# Mutating a minibinder against an I36 peptidase inhibitor

The target belongs to peptidase inhibitor family I36. Its binding site combines exposed strands, rich in tyrosine, with neighbouring loops.

Target sequence: MTRSPAVRRLTGVALAATAVTGLTLTTAGPASAATNKNGNVESGEFGLYYNSNYAGCVFDLLNSDGNFSGDYFRSSTSSQTCPGQGQSTDNNTASYWNRDVTAWEVYTKAGRAGIEGYLPLGYYGNASVTFKNEISSAYYF

Starting binder, a helical protein of 65 residues: QISKLLEEIRKFVEEVKKEYSDPDEILKVIFENIPALKKFHEKHQGKVGPMTREEFVEKLKEEEQ

Structure prediction before any mutation:
């Protein structure tokens, strides 16, 4: 993962946006790198929630995952529980949040198989009937 | 045509990553600079999905008009 400390001028509809970065706080090192599968959708991760409307435990992915079987929902802290905790994540997710800057694709079978769904960067929503409690693998692009 | 649009978005993301390291900030900049994508999200966030790659591109093109 490369970091870009130098400001490079971007030309687009937000033309003068570089002036906002003049107060930049590029001070910190990687203080909050995302942690795969820790029960919290961190910046740069793709999250699949147990319940609709981004509720319940979340299965958070930093990396592509070719087989959800063998992974179980967990809470993000030891002092709290969340709906779905302890259940398999396989065929058991109902909403999603792509907090990553890349698109993610989800599949109804392990190994990038079955029916494919596409989730553009930054998108969140509830699973359709095709995908609700059916997702078994996911890959970023 | 479809892969071209998606590739253009990817290339823009790579340029933004040169200035920002936080994915949340990168997403904000991307939405501020790609109006069609911002409009897509305003219309389709929270709705039932996922969609196909082709469906996404079709909807994104509708917002470019």
């Amino acid at each position: 993962m490369t970091r870009s400390p130098a400001v490079r001028r971007l030309t687009g509809v937000a033309l003068a946006a570089t002036a906002v970065t003049g107060l930049t706080l590029t001070t910190a090192g990687p203080a909050s790198a995302a942690t795969n599968k820790n029960g919290n959708v961190e910046s740069g991760e793709f999250g699949l929630y147990y319940n609709s409307n981004y509720a319940g435990c979340v299965f958070d992915l930093l990396n592509s995952d070719g087989n959800f079987s063998g992974d179980y929902f967990r809470s993000s802290t030891s002092s709290q529980t969340c709906p779905g905790q302890g259940q398999s994540t396989d065929n058991n997710t109902a909403s999603y949040w792509n907090r990553d800057v890349t698109a993610w694709e989800v599949y109804t079978k392990a190994g990038r198989a079955g029916i494919e769904g596409y989730l553009p960067l930054g998108y969140y929503g509830n699973a359709s009937v095709t995908f609700k409690n059916e997702i078994s693998s996911a890959y970023y692009f | 045509q479809i892969s071209k649009l998606l590739e253009e978005i990817r290339k823009f993301v790579e340029e933004v990553k040169k200035e920002y390291s936080d994915p949340d900030e990168i997403l904000k900049v991307i939405f501020e600079n790609i109006p069609a994508l911002k409009k897509f999200h305003e219309k389709h966030q929270g709705k039932v999905g996922p969609m196909t790659r082709e469906e996404f591109v079709e909807k994104l093109k509708e917002e470019e008009q």

The binder's second helix rests on target V101 and L121, with polar contacts to target S43 and R99. The loop after its third helix follows target Y118 to S128, and its fourth helix covers target Y118 and P120. Nothing here is measured; all structures and outcomes are predicted. Each design is made from, and compared with, the best so far, called the incumbent.

## E19D and F56Q

Does the E19D/F56Q design gain or lose affinity? It loses predicted affinity and is set aside. Binder position 19, in the first helix, has no lasting contact either way. Binder Q56 still meets target Y118 and P120, but a polar amide probably suits those rings less than phenylalanine does.

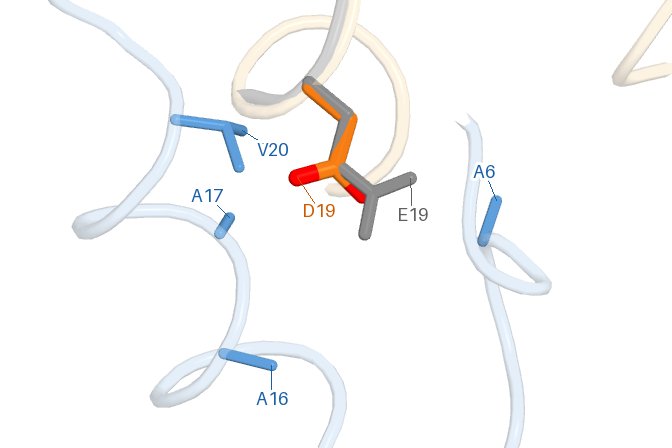
E19D near target A6, A16, A17 and V20 (blue), old side chain gray and new orange, with the old binder overlaid on the new pose. Throughout, dashed lines are the polar contacts of just the one model drawn; the text follows the consensus of the predictions, so the two can differ.

## D22E and F56K

What do D22E and F56K do to the complex? They weaken it greatly in prediction, leaving no reliable binding arrangement. Lengthening binder D22 may disturb its hydrogen bond to target S43, while lysine would bring charge against target Y118 and P120.

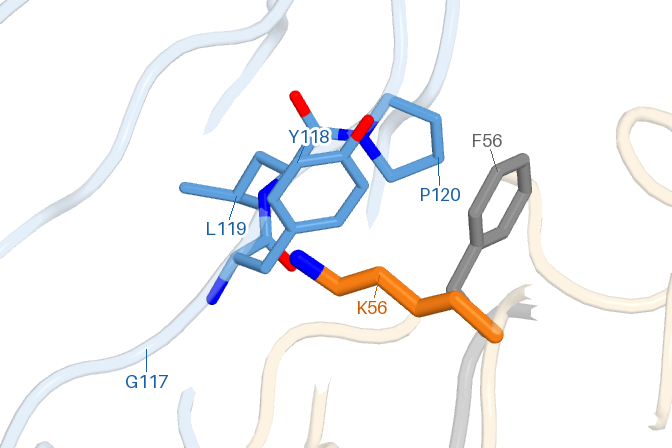
F56K, overlaid on the earlier design's pose, beside target Y118 and P120.

## K18T and E19M

Would K18T and E19M improve the binder? Probably not; predicted binding looks about unchanged, so the incumbent stays. These first-helix mutations merely trade a glancing contact with target A6 for one with target L10.

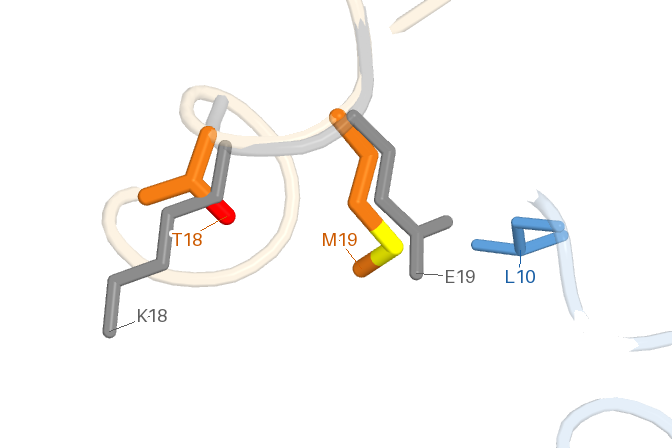
K18T and E19M with target L10, the old binder overlaid on the new pose.

## G49S and R53Q

Is G49S with R53Q better, worse or a tie? Better, as modelled, and both carry forward. Binder loop residue S49 keeps glycine's backbone hydrogen bonds to target N126 and S128. Binder Q53 stays against target Y118 but gives up salt bridges to target E105 and E116. The pose shifts, and the contacts do not explain the gain.

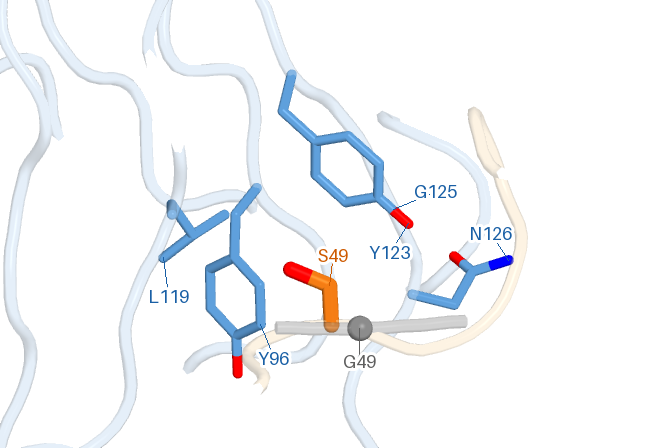
G49S near target Y123, G125 and N126.

## S21P and P50E

Does affinity rise or fall with S21P and P50E? It is predicted to rise, making this the incumbent. Binder E50 keeps much of proline's packing and adds hydrogen bonds to target Y96 and S128, which proline's side chain cannot make. Binder P21 newly meets target A31 and may stiffen its loop. Either could contribute.

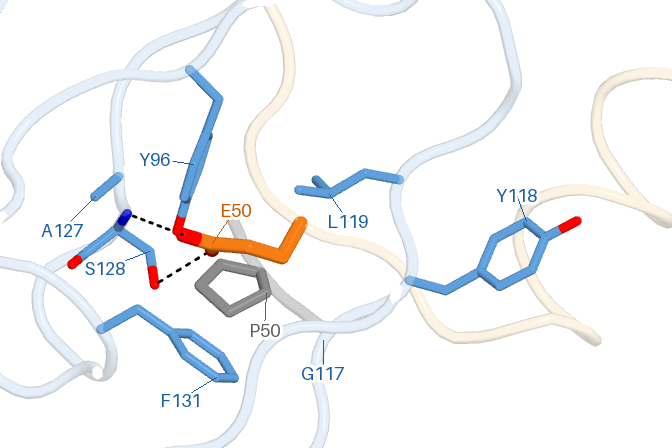
P50E among target Y96, S128 and F131.

## Y20F and D24W

How do Y20F and D24W affect the strength of the complex? The modelled complex is far weaker, its arrangement uncertain. Binder Y20, which lay against target V20, loses only a hydroxyl. The likelier cause is losing binder D24, whose carboxylate bonds to target S43 and pairs with target R99.

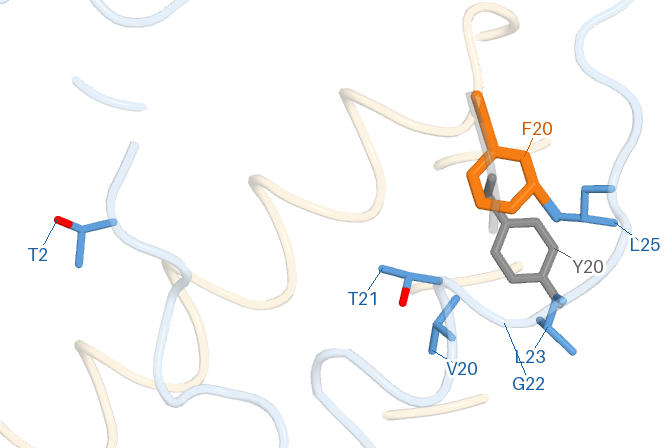
Y20F near target V20, L23 and L25.

## E19L and Q45W

Would E19L and Q45W make a better binder? Probably not; the prediction hardly moves, and neither is kept. Binder position 19 stays unengaged. In the binder's loop, W45 spreads over target P120 and G122 to Y124, perhaps offsetting the loss of glutamine's hydrogen bonds to the target backbone.

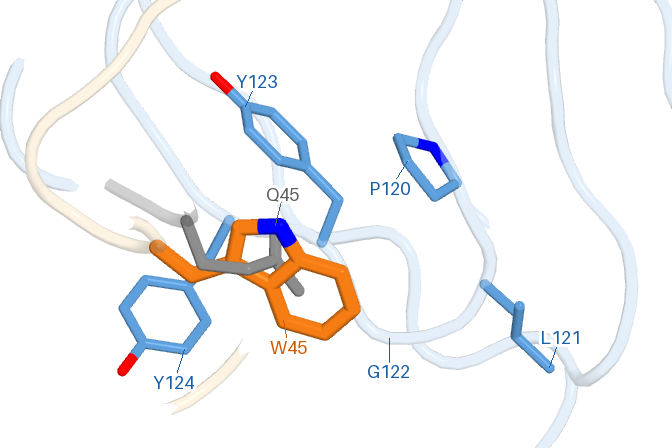
Q45W beside target P120 to Y124.

## F12W and L27Q

Which describes F12W with L27Q: better, worse or tie? Worse, by prediction. Binder W12 only grazes the target. Binder Q27 exchanges leucine's packing on target V101, L121 and their neighbours for a hydrogen bond to the target D100 backbone, probably a poor trade on a nonpolar patch.

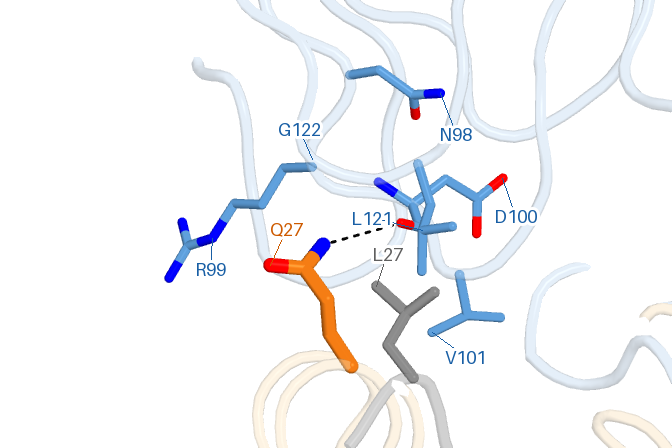
L27Q near target D100, V101 and L121.

## P23M and E25I

Do P23M and E25I add affinity or cost it? They cost predicted affinity. On the binder's second helix, M23 adds contact with target V101 and I25 reaches target L25, but binder D24 loses a hydrogen bond to target S43. Proline may help by holding the start of this helix in shape.

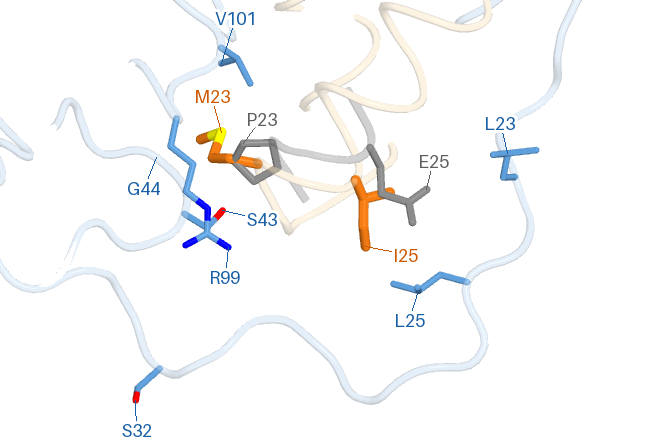
P23M and E25I with target L25, S43, G44 and V101.

## I26Y and Q53L

What happens to the complex with I26Y and Q53L? It is predicted to weaken sharply, with no dependable pose. Tyrosine may be too bulky where binder I26 meets target V101, and leucine cannot reproduce the hydrogen bond from binder Q53 to target E105.

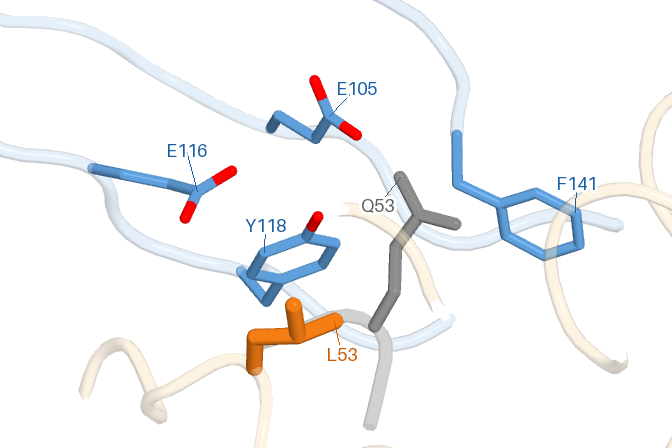
Q53L near target E105, Y118 and F141.

## F12I and D22F

Would F12I and D22F help? Probably not; predicted binding is far worse. Binder position 12 makes no stable contact before or after. Binder F22 lies against target A28 and G29 instead of bonding to target S43. Together with the D22E design, this suggests a preference for the short aspartate.

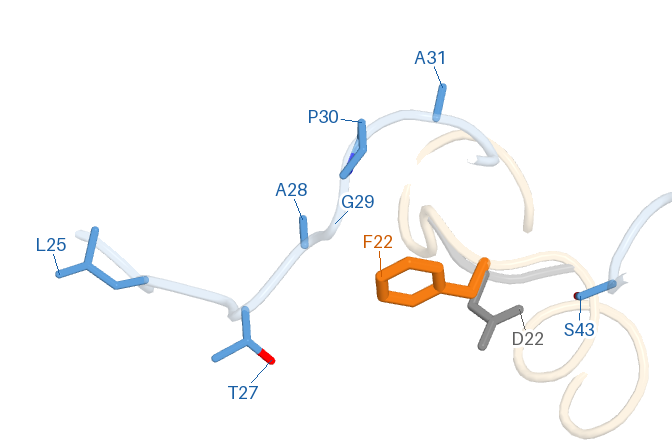
D22F with target A28, G29 and S43.

## S49N and Q53G

Does S49N with Q53G come out better, worse or tied? Worse, as computed. Binder N49 loses serine's hydrogen bond to the target N126 backbone. Binder G53 loses the bond to target E105 and most contact with target Y118; glycine may also loosen the fourth helix.

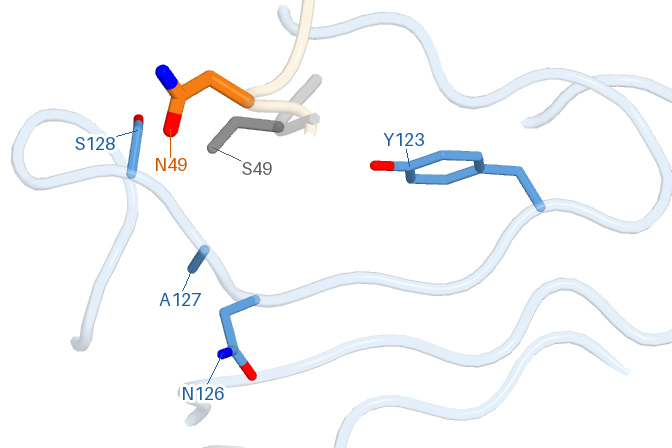
S49N beside target N126 and S128.

## L6F and E50Q

Is affinity gained or lost with L6F and E50Q? Much is lost, according to the prediction. Binder F6, in the first helix, settles against target Y118 and F141. Binder Q50 still bonds to target S128 but loses target Y96 and much of its packing, suggesting that an amide substitutes poorly for the carboxylate.

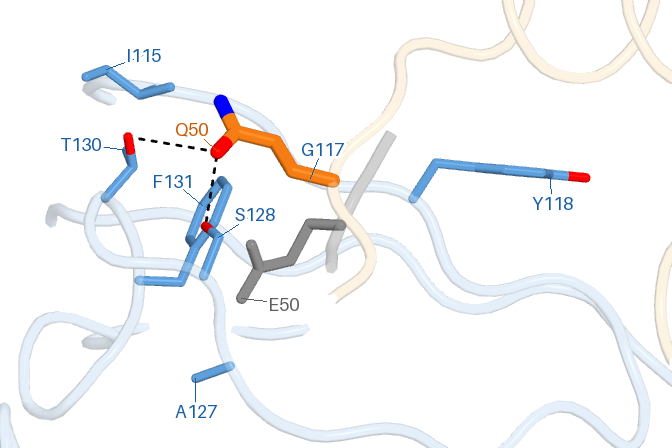
E50Q near target A127, S128 and F131.

## I30L and S49K

What do I30L and S49K do to binding strength? They reduce it in the model. Binder position 30 only brushes target L121 with either side chain. Binder K49, like asparagine before it, loses the bond to target N126, so this loop position may need a small residue.

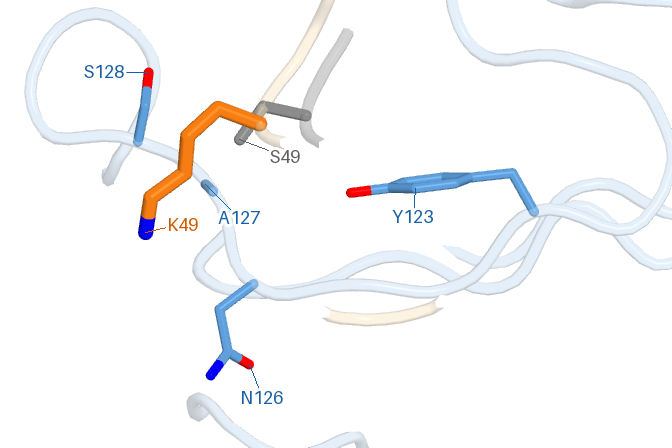
S49K beside target N126 and S128.

## H41M and G46Y

Would the binder benefit from H41M and G46Y? Probably not; it is predicted to be worse. Binder M41, in the third helix, gains packing on target P120 and Y123. Binder Y46 reaches target Y54 but loses glycine's backbone pairing with target Y124, and binder Q45 loses its bonds to the target backbone. Glycine's flexibility may permit that close fit.

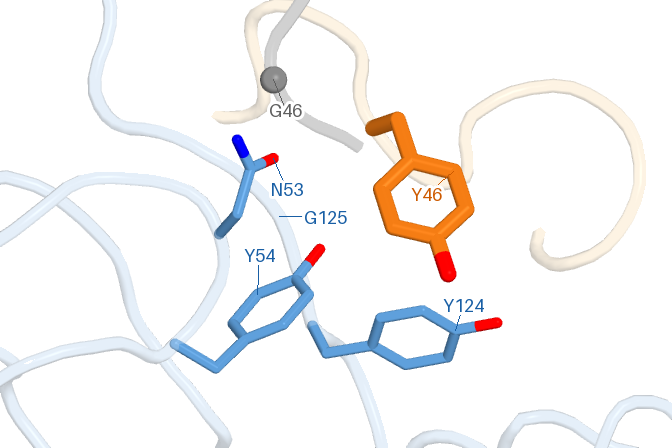
G46Y near target Y54 and Y124.

## L5F and K28R

Better, worse or tie for L5F with K28R? A predicted tie, so the incumbent stands. Binder F5, in the first helix, reaches target L10, while binder Q53 loses touch with target F141. Binder position 28 remains unengaged.

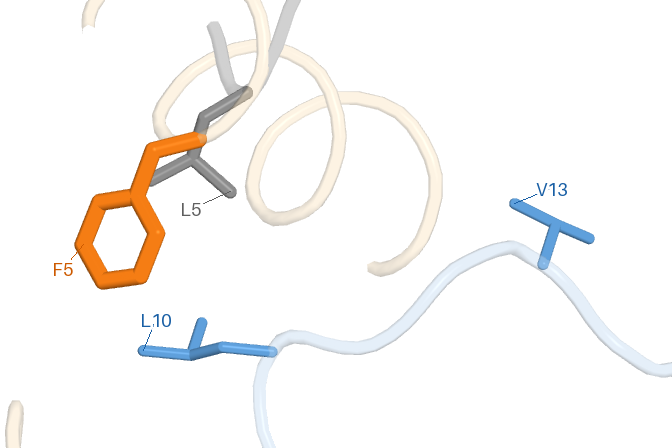
L5F with target L10 and V13.

## L5V and P35E

Do L5V and P35E raise or lower affinity? They lower predicted affinity steeply, and no trustworthy pose emerges. Glutamate puts charge where binder P35, in the third helix, met nonpolar target V13. Binder L5 had no lasting contact, though valine could destabilize its helix.

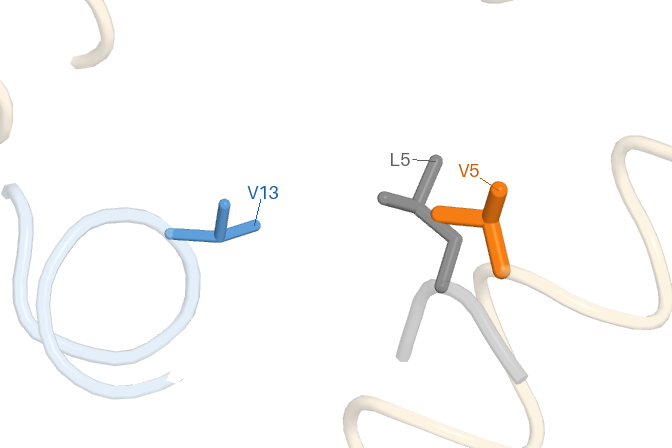
L5V with target V13.

## F12Y and Q45Y

How does the complex fare with F12Y and Q45Y? It is predicted to strengthen, and both are kept. Binder Y12 rests on target R8 and L10 and bonds to the R8 backbone, where phenylalanine had no stable contact. Binder Y45 gives up glutamine's hydrogen bonds and covers the same patch tryptophan did, but also bonds to the target L121 backbone. A ring bearing a hydroxyl may suit both places.

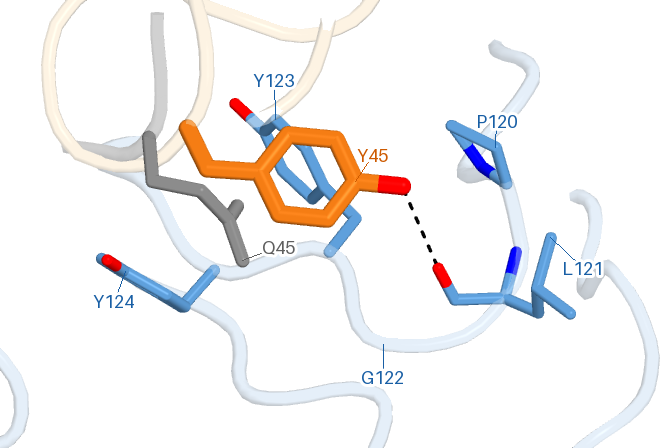
Q45Y beside target P120 to Y124.

## What does this target want from a binder?

The best design carries F12Y, S21P, Q45Y, G49S, P50E and R53Q. It is predicted to be far better than the start, with a confidently modelled interface.

Final sequence: QISKLLEEIRKYVEEVKKEYPDPDEILKVIFENIPALKKFHEKHYGKVSEMTQEEFVEKLKEEEQ

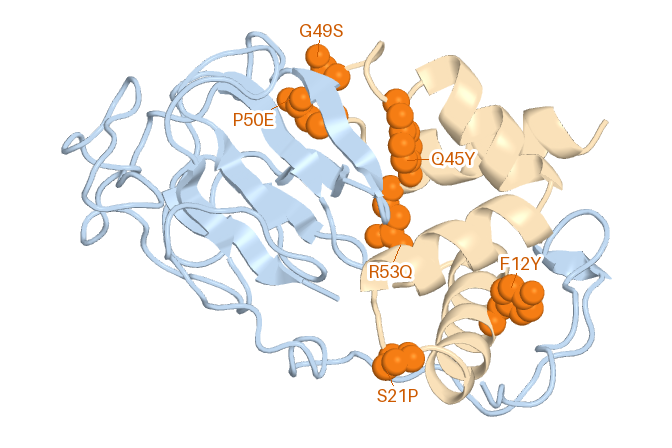
The final complex, target pale blue and binder pale orange, with side chains that differ from the start as orange spheres.

Because mutations come in pairs, individual preferences are inferences. Around the binder's second helix, the predictions favor aspartates at 22 and 24 for the target's S43 and R99 patch, proline between them, and aliphatic side chains at 26 and 27 against target V101.

Along the binder's loop, they favor tyrosine at 45, glycine at 46 for backbone pairing, a small residue such as serine at 49, and glutamate at 50 beside target Y96 and S128. Binder Q53 and F56 cover target Y118, while binder Y12 reaches target R8 and L10.

They disfavor polar replacements at binder positions 27 and 56, bulk at 46 and 49, and new packing that costs hydrogen bonds to target S43.